# Editing a minibinder against the toxin HigB-2

The target is HigB-2, the toxin of a bacterial toxin-antitoxin pair.

Target sequence: MLFIETHIFTEDVKELLNDDEYREFQQFMADNPDWGDVIQNTGGLRKIRWAARGKGKRGGVRVIYYHKVTESQIRLLLIYKKGVQDDLSEGDKRQLRALTEGW

Starting binder, 82 residues: MSREERRLLFQRAMIRFARHLDRHQRSGDPGERAALEREMQRTIRESWAALPSLPRPGVRLEGLTAAQLLREFDKTFFNGLQ

The two are predicted to dock like this:
Amino acid sequence: MLFIETHIFTEDVKELLNDDEYREFQQFMADNPDWGDVIQNTGGLRKIRWAARGKGKRGGVRVIYYHKVTESQIRLLLIYKKGVQDDLSEGDKRQLRALTEGW
Amino acid sequence: MSREERRLLFQRAMIRFARHLDRHQRSGDPGERAALEREMQRTIRESWAALPSLPRPGVRLEGLTAAQLLREFDKTFFNGLQ
Repeated sequence: MLFIETHIFTEDVKELLNDDEYREFQQFMADNPDWGDVIQNTGGLRKIRWAARGKGKRGGVRVIYYHKVTESQIRLLLIYKKGVQDDLSEGDKRQLRALTEGW
Repeated sequence: MSREERRLLFQRAMIRFARHLDRHQRSGDPGERAALEREMQRTIRESWAALPSLPRPGVRLEGLTAAQLLREFDKTFFNGLQ
């Protein structure tokens, strides 16, 4: 499984997960690439709620990602703590489809 | 700039680019298509200015097709797609 990060994800994951926790997350995603809920009308973006072993529910993160099945690739777009990210509007979701269709 | 502000700017850049790309795909008017290509270029350039961690592409954006602009957007926003 190939992981491709946005530049913002690369910066934010270092602040939110330590190296062992991020390795644990990557292994979980490699074994369960479709675990995250599909975000409807986005052409395949998914949102996963995840917490490292030994962290409580309040220590969890949200990750927005895309699983490119044909290339065994996961694109990690955004990572953030619960409660700090507003949901995408329905218009935003449909517009993102134009972007994801070229992935 | 806070982490939250930076993340929201990144998210808004993706949505704005996607909006112009979607309209471009639906338009048959050459003038409108050219204007939308300029908006896609502007979105990429404004992202460089607002988000210092993003690399600048090694190519000029003027004259690129929408497909080429999408590739440059991907290279700008994703690590390892260079």

The binder lays its first helix across the target. Its R3 and R6 form salt bridges with target E11, D12 and E15, while F10, M14 and I15 meet hydrophobic residues including target I8, L77 and L96. Binder S53 to P55 sit beside target H7 and E11. The end of the third helix and the loop after it hydrogen-bond to target E5 and H7, with binder F78 resting against target I4, T6, R75, L77 and W103.

All structures and binding effects here are predicted by computer, not measured in a laboratory.

## Design 1: F78→L/N79→Y

With F78→L/N79→Y, the modelled interaction gets much weaker than at the start, and no reliable pose emerges. Leucine probably fills less of the patch under binder F78, while tyrosine may not reproduce N79's hydrogen bonds to target H7 and T10. Either could be responsible.

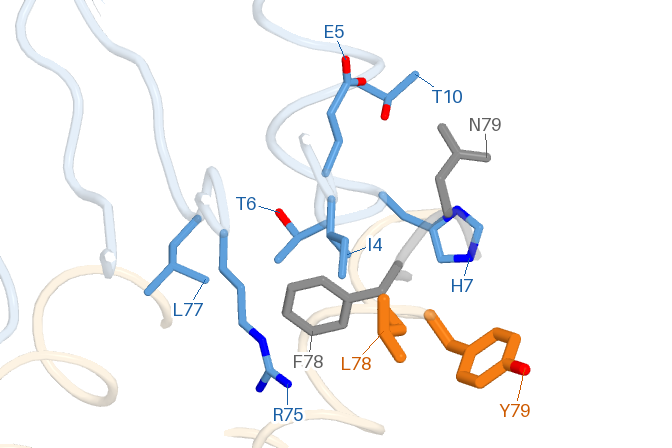
F78→L/N79→Y near target I4, H7, T10 and L77, with old side chains gray, new ones orange and target residues blue. These views use one predicted model apiece and draw its polar contacts as dashes; the text follows the consensus of the predictions, so the two can differ.

## Design 2: L8→R/Q11→L/D22→R

Three first-helix edits, L8→R/Q11→L/D22→R, make the modelled interaction stronger. Binder L8 only grazed target Q85, whereas arginine forms a salt bridge with D87. Binder L11 keeps glutamine's contact with target L88, plausibly a better hydrophobic match, but loses L78. Binder residue 22 shifts from target A98 to Q95. The credit cannot be divided, and all three carry forward in the best design so far.

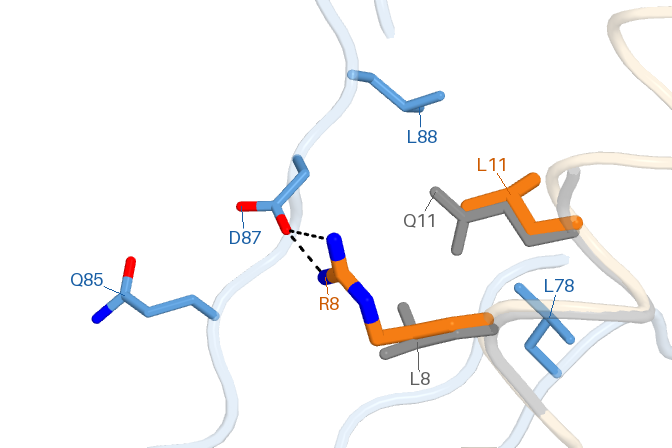
Q11→L and L8→R near target L78, Q85, D87 and L88.

## Design 3: S53→E/L54→F

The modelled interaction weakens with S53→E/L54→F. Binder S53's hydrogen bond to target E11 disappears, and the glutamate hardly reaches the target, perhaps because like charges repel. Binder F54 touches target H7, as leucine did. The pair is dropped.

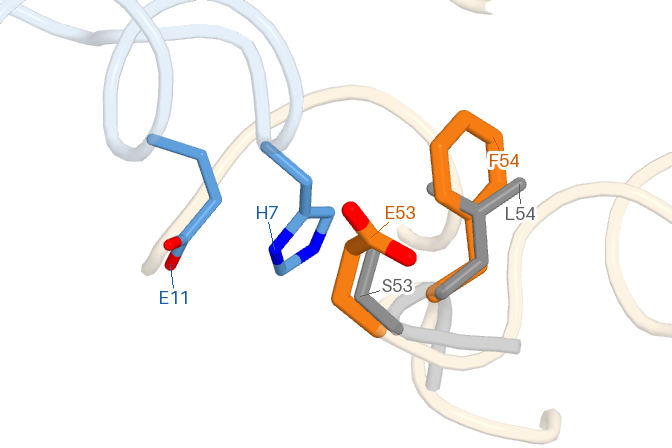
S53→E/L54→F beside target H7 and E11.

## Design 4: R7→F/I15→P/R22→F

R7→F/I15→P/R22→F leaves the modelled interaction far weaker, without a dependable pose. Binder R7 lay against target L78 and Y80, I15 against D92 and L96, and R22 against Q95. Proline lacks the backbone NH that a helix needs, making it a plausible culprit, though not an isolated one.

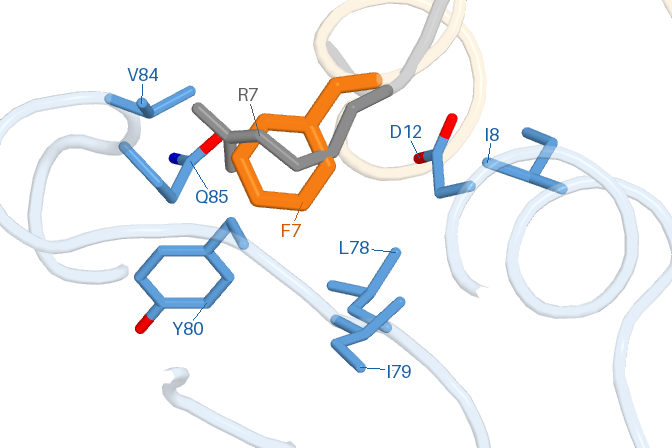
R7→F near target D12, L78, Y80 and Q85.

## Design 5: R8→F/F17→M

R8→F/F17→M gives a weaker modelled interaction. Phenylalanine at binder position 8 loses the salt bridge to target D87 and finds no lasting partner. Methionine only brushes target L99, where binder F17 rested, and binder F73 loses that leucine too. Both losses may contribute.

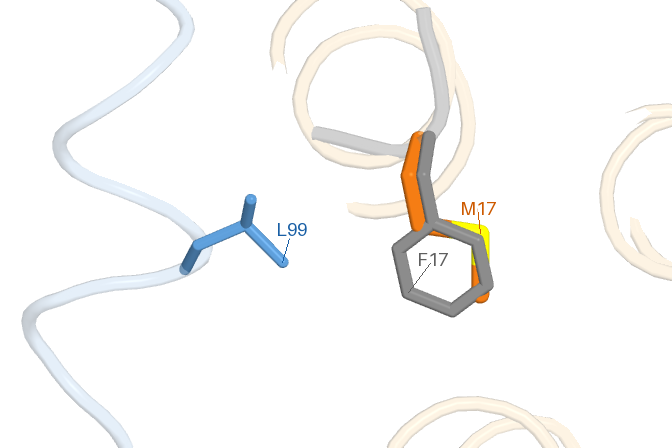
F17→M beside target L99.

## Design 6: R3→Q/R7→Q/R19→L

Under R3→Q/R7→Q/R19→L, the modelled interaction becomes much weaker. Binder Q3 gives up the salt bridge to target E15. Binder Q7 loses target Y80 but hydrogen-bonds to D12 and the I79 backbone, while binder L19 still meets target Q95. The new hydrogen bonds seem not to repay the loss of positive charge near an acidic surface.

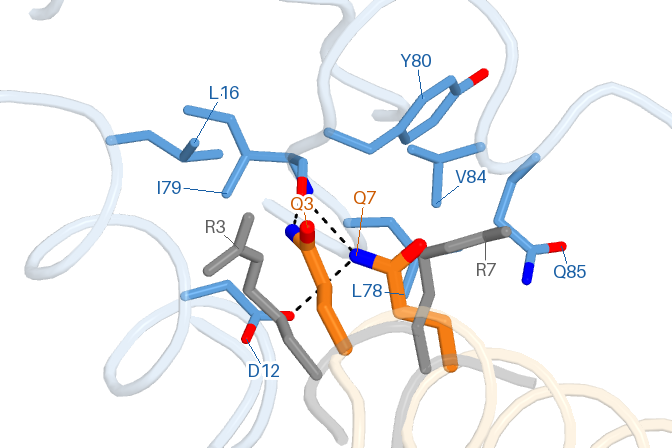
R7→Q and R3→Q near target D12, L78, I79 and Y80.

## Design 7: R3→I/R8→N/R19→S

The modelled interaction is weaker with R3→I/R8→N/R19→S. Binder I3 lies against target D12, E15 and L16 but cannot form a salt bridge, and binder N8 lets go of target D87. Binder S19 retains target Q95. Binder R6 picks up target E15, perhaps cushioning the loss of charge.

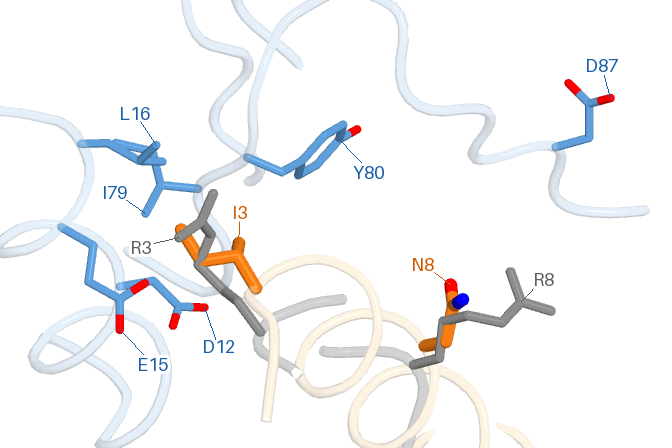
R3→I and R8→N near target D12, E15, L16 and D87.

## Design 8: L21→G/T76→Y/F77→D

L21→G/T76→Y/F77→D sharply weakens the modelled interaction and leaves the pose uncertain. Binder L21 touched target A98, T76 grazed H7, and F77 bonded to H7 backbone to backbone. Aspartate could keep that bond in principle, so the cause may be structural: glycine and aspartate both tend to destabilize helices.

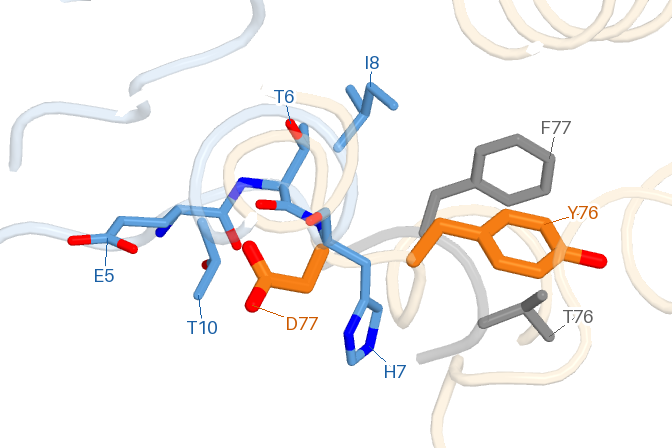
F77→D and T76→Y, overlaid on the earlier design's pose, near target T6, H7 and I8.

## Design 9: M14→R/F78→Q

With M14→R/F78→Q, the modelled interaction is far weaker and has no settled pose. Binder M14 and F78 both contacted target L77 and W103. Charged and polar replacements are probably costly to bury against this hydrophobic surface.

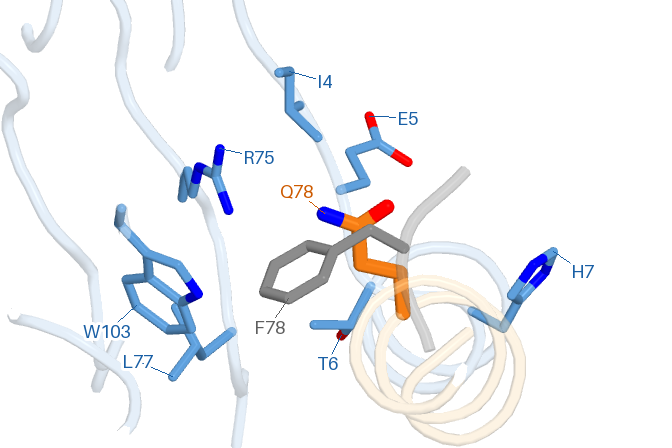
F78→Q, overlaid on the earlier design's pose, near target I4, L77 and W103.

## Design 10: F10→S/R19→M/F78→Y

A much weaker modelled interaction follows F10→S/R19→M/F78→Y, with no trustworthy pose. Serine removes the binder ring that covered target T6 and I8, and methionine replaces the arginine beside target Q95. Tyrosine adds only a hydroxyl to binder F78, which may suit the patch poorly, but the other edits obscure its effect.

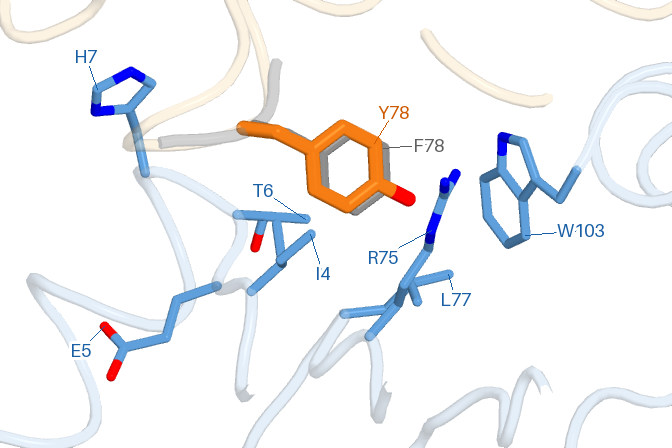
F78→Y near target I4, T6, L77 and W103.

## Design 11: R45→E/L54→F

R45→E/L54→F strengthens the modelled interaction. Binder F54 now spans target H7, I8 and E11, where leucine reached only H7. Binder residue 45, in the second helix, has no lasting target contact before or after. The broader packing may help, but F54 also appeared in the weaker design 3, so context matters: here S53 remains, and E45 could act indirectly. Both edits join the best design so far.

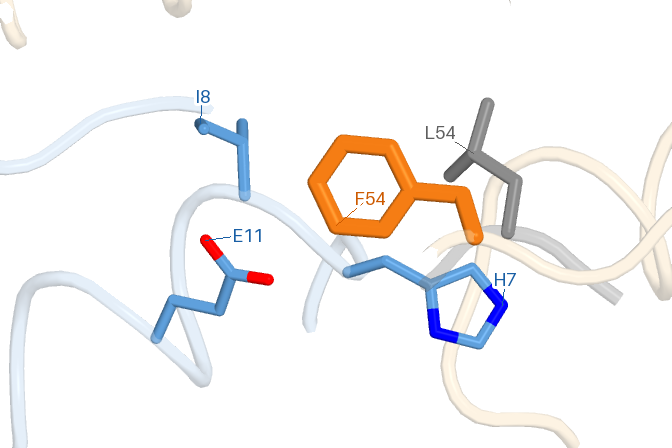
L54→F beside target H7, I8 and E11.

## Design 12: P55→A/F78→A

The modelled interaction gets far weaker with P55→A/F78→A, and no clear pose remains. Binder P55 rested on target H7, while a methyl group in place of F78 would leave target I4, L77 and W103 largely uncovered.

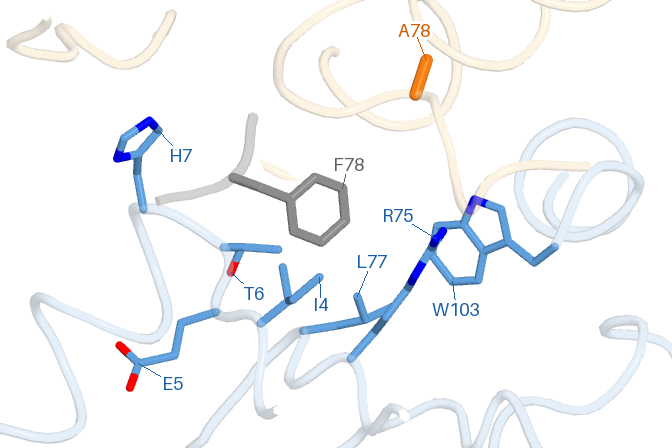
F78→A, overlaid on the earlier design's pose, near target I4, L77 and W103.

## Design 13: A18→V/R19→L/F78→T

A18→V/R19→L/F78→T greatly weakens the modelled interaction, leaving its geometry unresolved. Valine may crowd target L99, which binder A18 touched, and leucine replaces the arginine along target Q95 and A98. Threonine is likely too small for binder F78's patch.

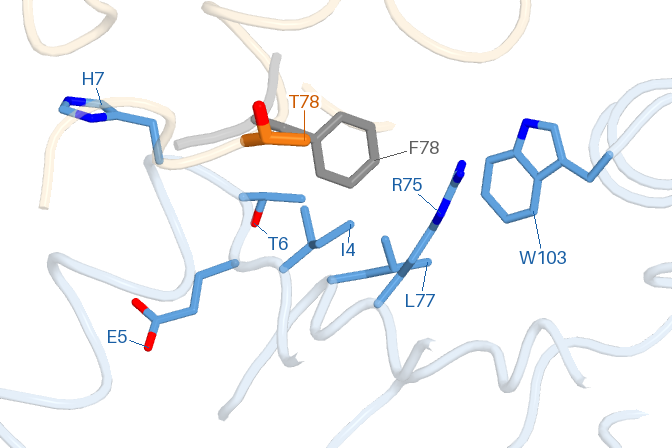
F78→T near target I4, T6, L77 and W103.

## Design 14: E4→A/S53→R/P55→A

After E4→A/S53→R/P55→A, the modelled interaction is essentially unchanged. Binder A4 loses a hydrogen bond to the backbone of target D86 but also escapes its like charge. Binder R53 swaps a hydrogen bond with target E11 for a salt bridge, and A55 leaves target H7. Gains and losses may cancel, and none of the edits is kept. Since P55→A is tolerated here, F78→A looks the likelier cause in design 12.

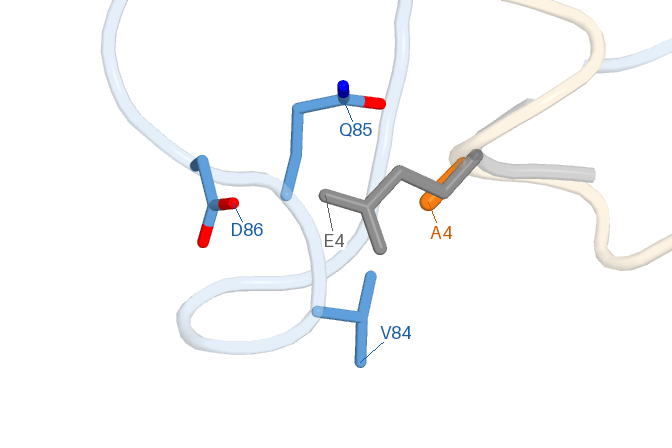
E4→A beside target V84, Q85 and D86.

## Design 15: R7→E/F77→I

R7→E/F77→I makes the modelled interaction much weaker. In the best design so far, binder R7 forms a salt bridge with target D12 and lies along L78, Y80 and Q85. Glutamate keeps only L78 and brings a negative charge near D12. Binder I77 preserves the backbone bond to target H7, so the charge reversal is the more apparent explanation.

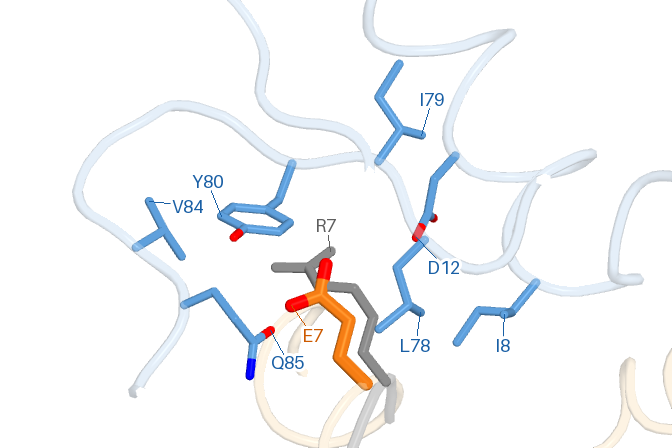
R7→E near target D12, L78, Y80 and Q85.

## Design 16: F10→Y/F77→D

With F10→Y/F77→D, the modelled interaction weakens severely and no convincing pose is found. The new hydroxyl may fit badly where binder F10 meets target T6, H7 and I8. However, F77→D also accompanied the lost pose in design 8 and could be the cause.

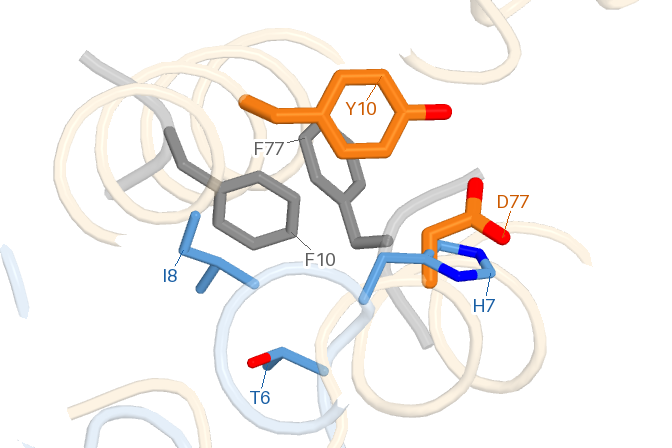
F10→Y/F77→D, overlaid on the earlier design's pose, beside target T6, H7 and I8.

## Design 17: F10→H/K75→D/F77→A

F10→H/K75→D/F77→A yields a weaker modelled interaction. The smaller, more polar binder H10 keeps target I8 but loses T6 and H7. Binder D75 drops lysine's backbone hydrogen bond to target H7, while A77 retains its own. Reduced coverage of this stretch probably accounts for the decline.

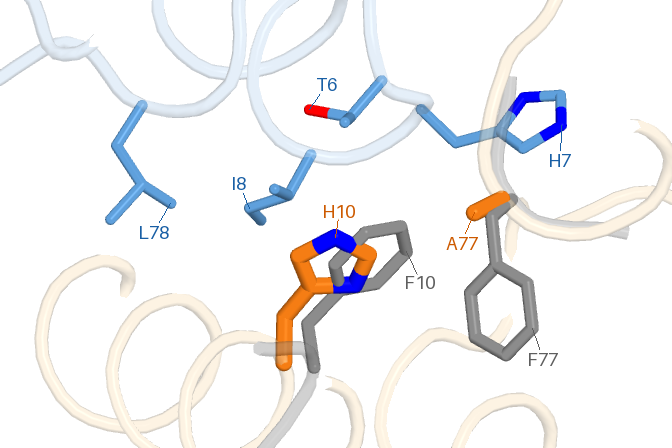
F10→H and F77→A near target T6, H7, I8 and L78.

## The final design

The best overall is design 11, carrying L8→R/Q11→L/D22→R/R45→E/L54→F. Its modelled interaction is much stronger than the starting design's, and its interface is predicted with confidence.

Final sequence: MSREERRRLFLRAMIRFARHLRRHQRSGDPGERAALEREMQRTIEESWAALPSFPRPGVRLEGLTAAQLLREFDKTFFNGLQ

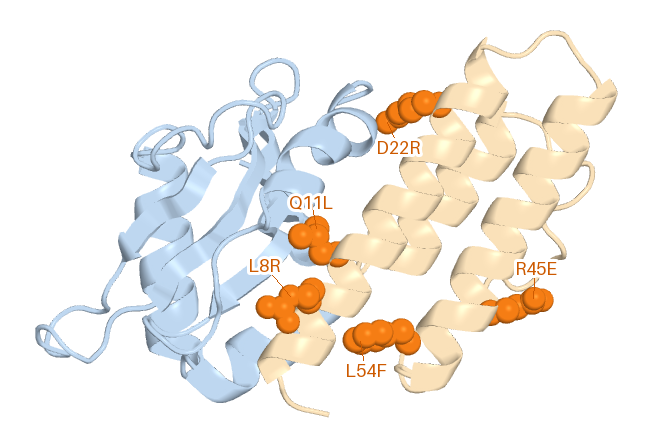
The final complex, with the target pale blue, the binder pale orange and side chains that differ from the start as orange spheres.

## What this target wants from a binder

Because edits came in groups, the preferences at individual positions are inferences. The predictions favor a hydrophobic center: binder F78 against target I4, T6, L77 and W103, F10 over target T6 to I8, and M14 against target L99. Every design that replaces F78 loses its pose. Binder L11 on target L88 and F54 over target H7, I8 and E11 extend this packing.

Around that center, the predictions favor arginines at binder positions 3, 6 and 7, facing target E11, D12 and E15. Binder R22 reaches the backbone of target A98 and L99. Binder R8 belongs to a favorable group of edits, although its salt bridge to target D87 is absent from the final model. Binder F77 and N79 supply backbone hydrogen bonds to target H7 and E5, and position 53 accommodates serine or arginine beside target E11.

The predictions argue against acidic side chains at binder positions 7, 53 and 77, smaller or more polar ones at 10 and 78, removing several first-helix arginines at once, and placing proline within that helix.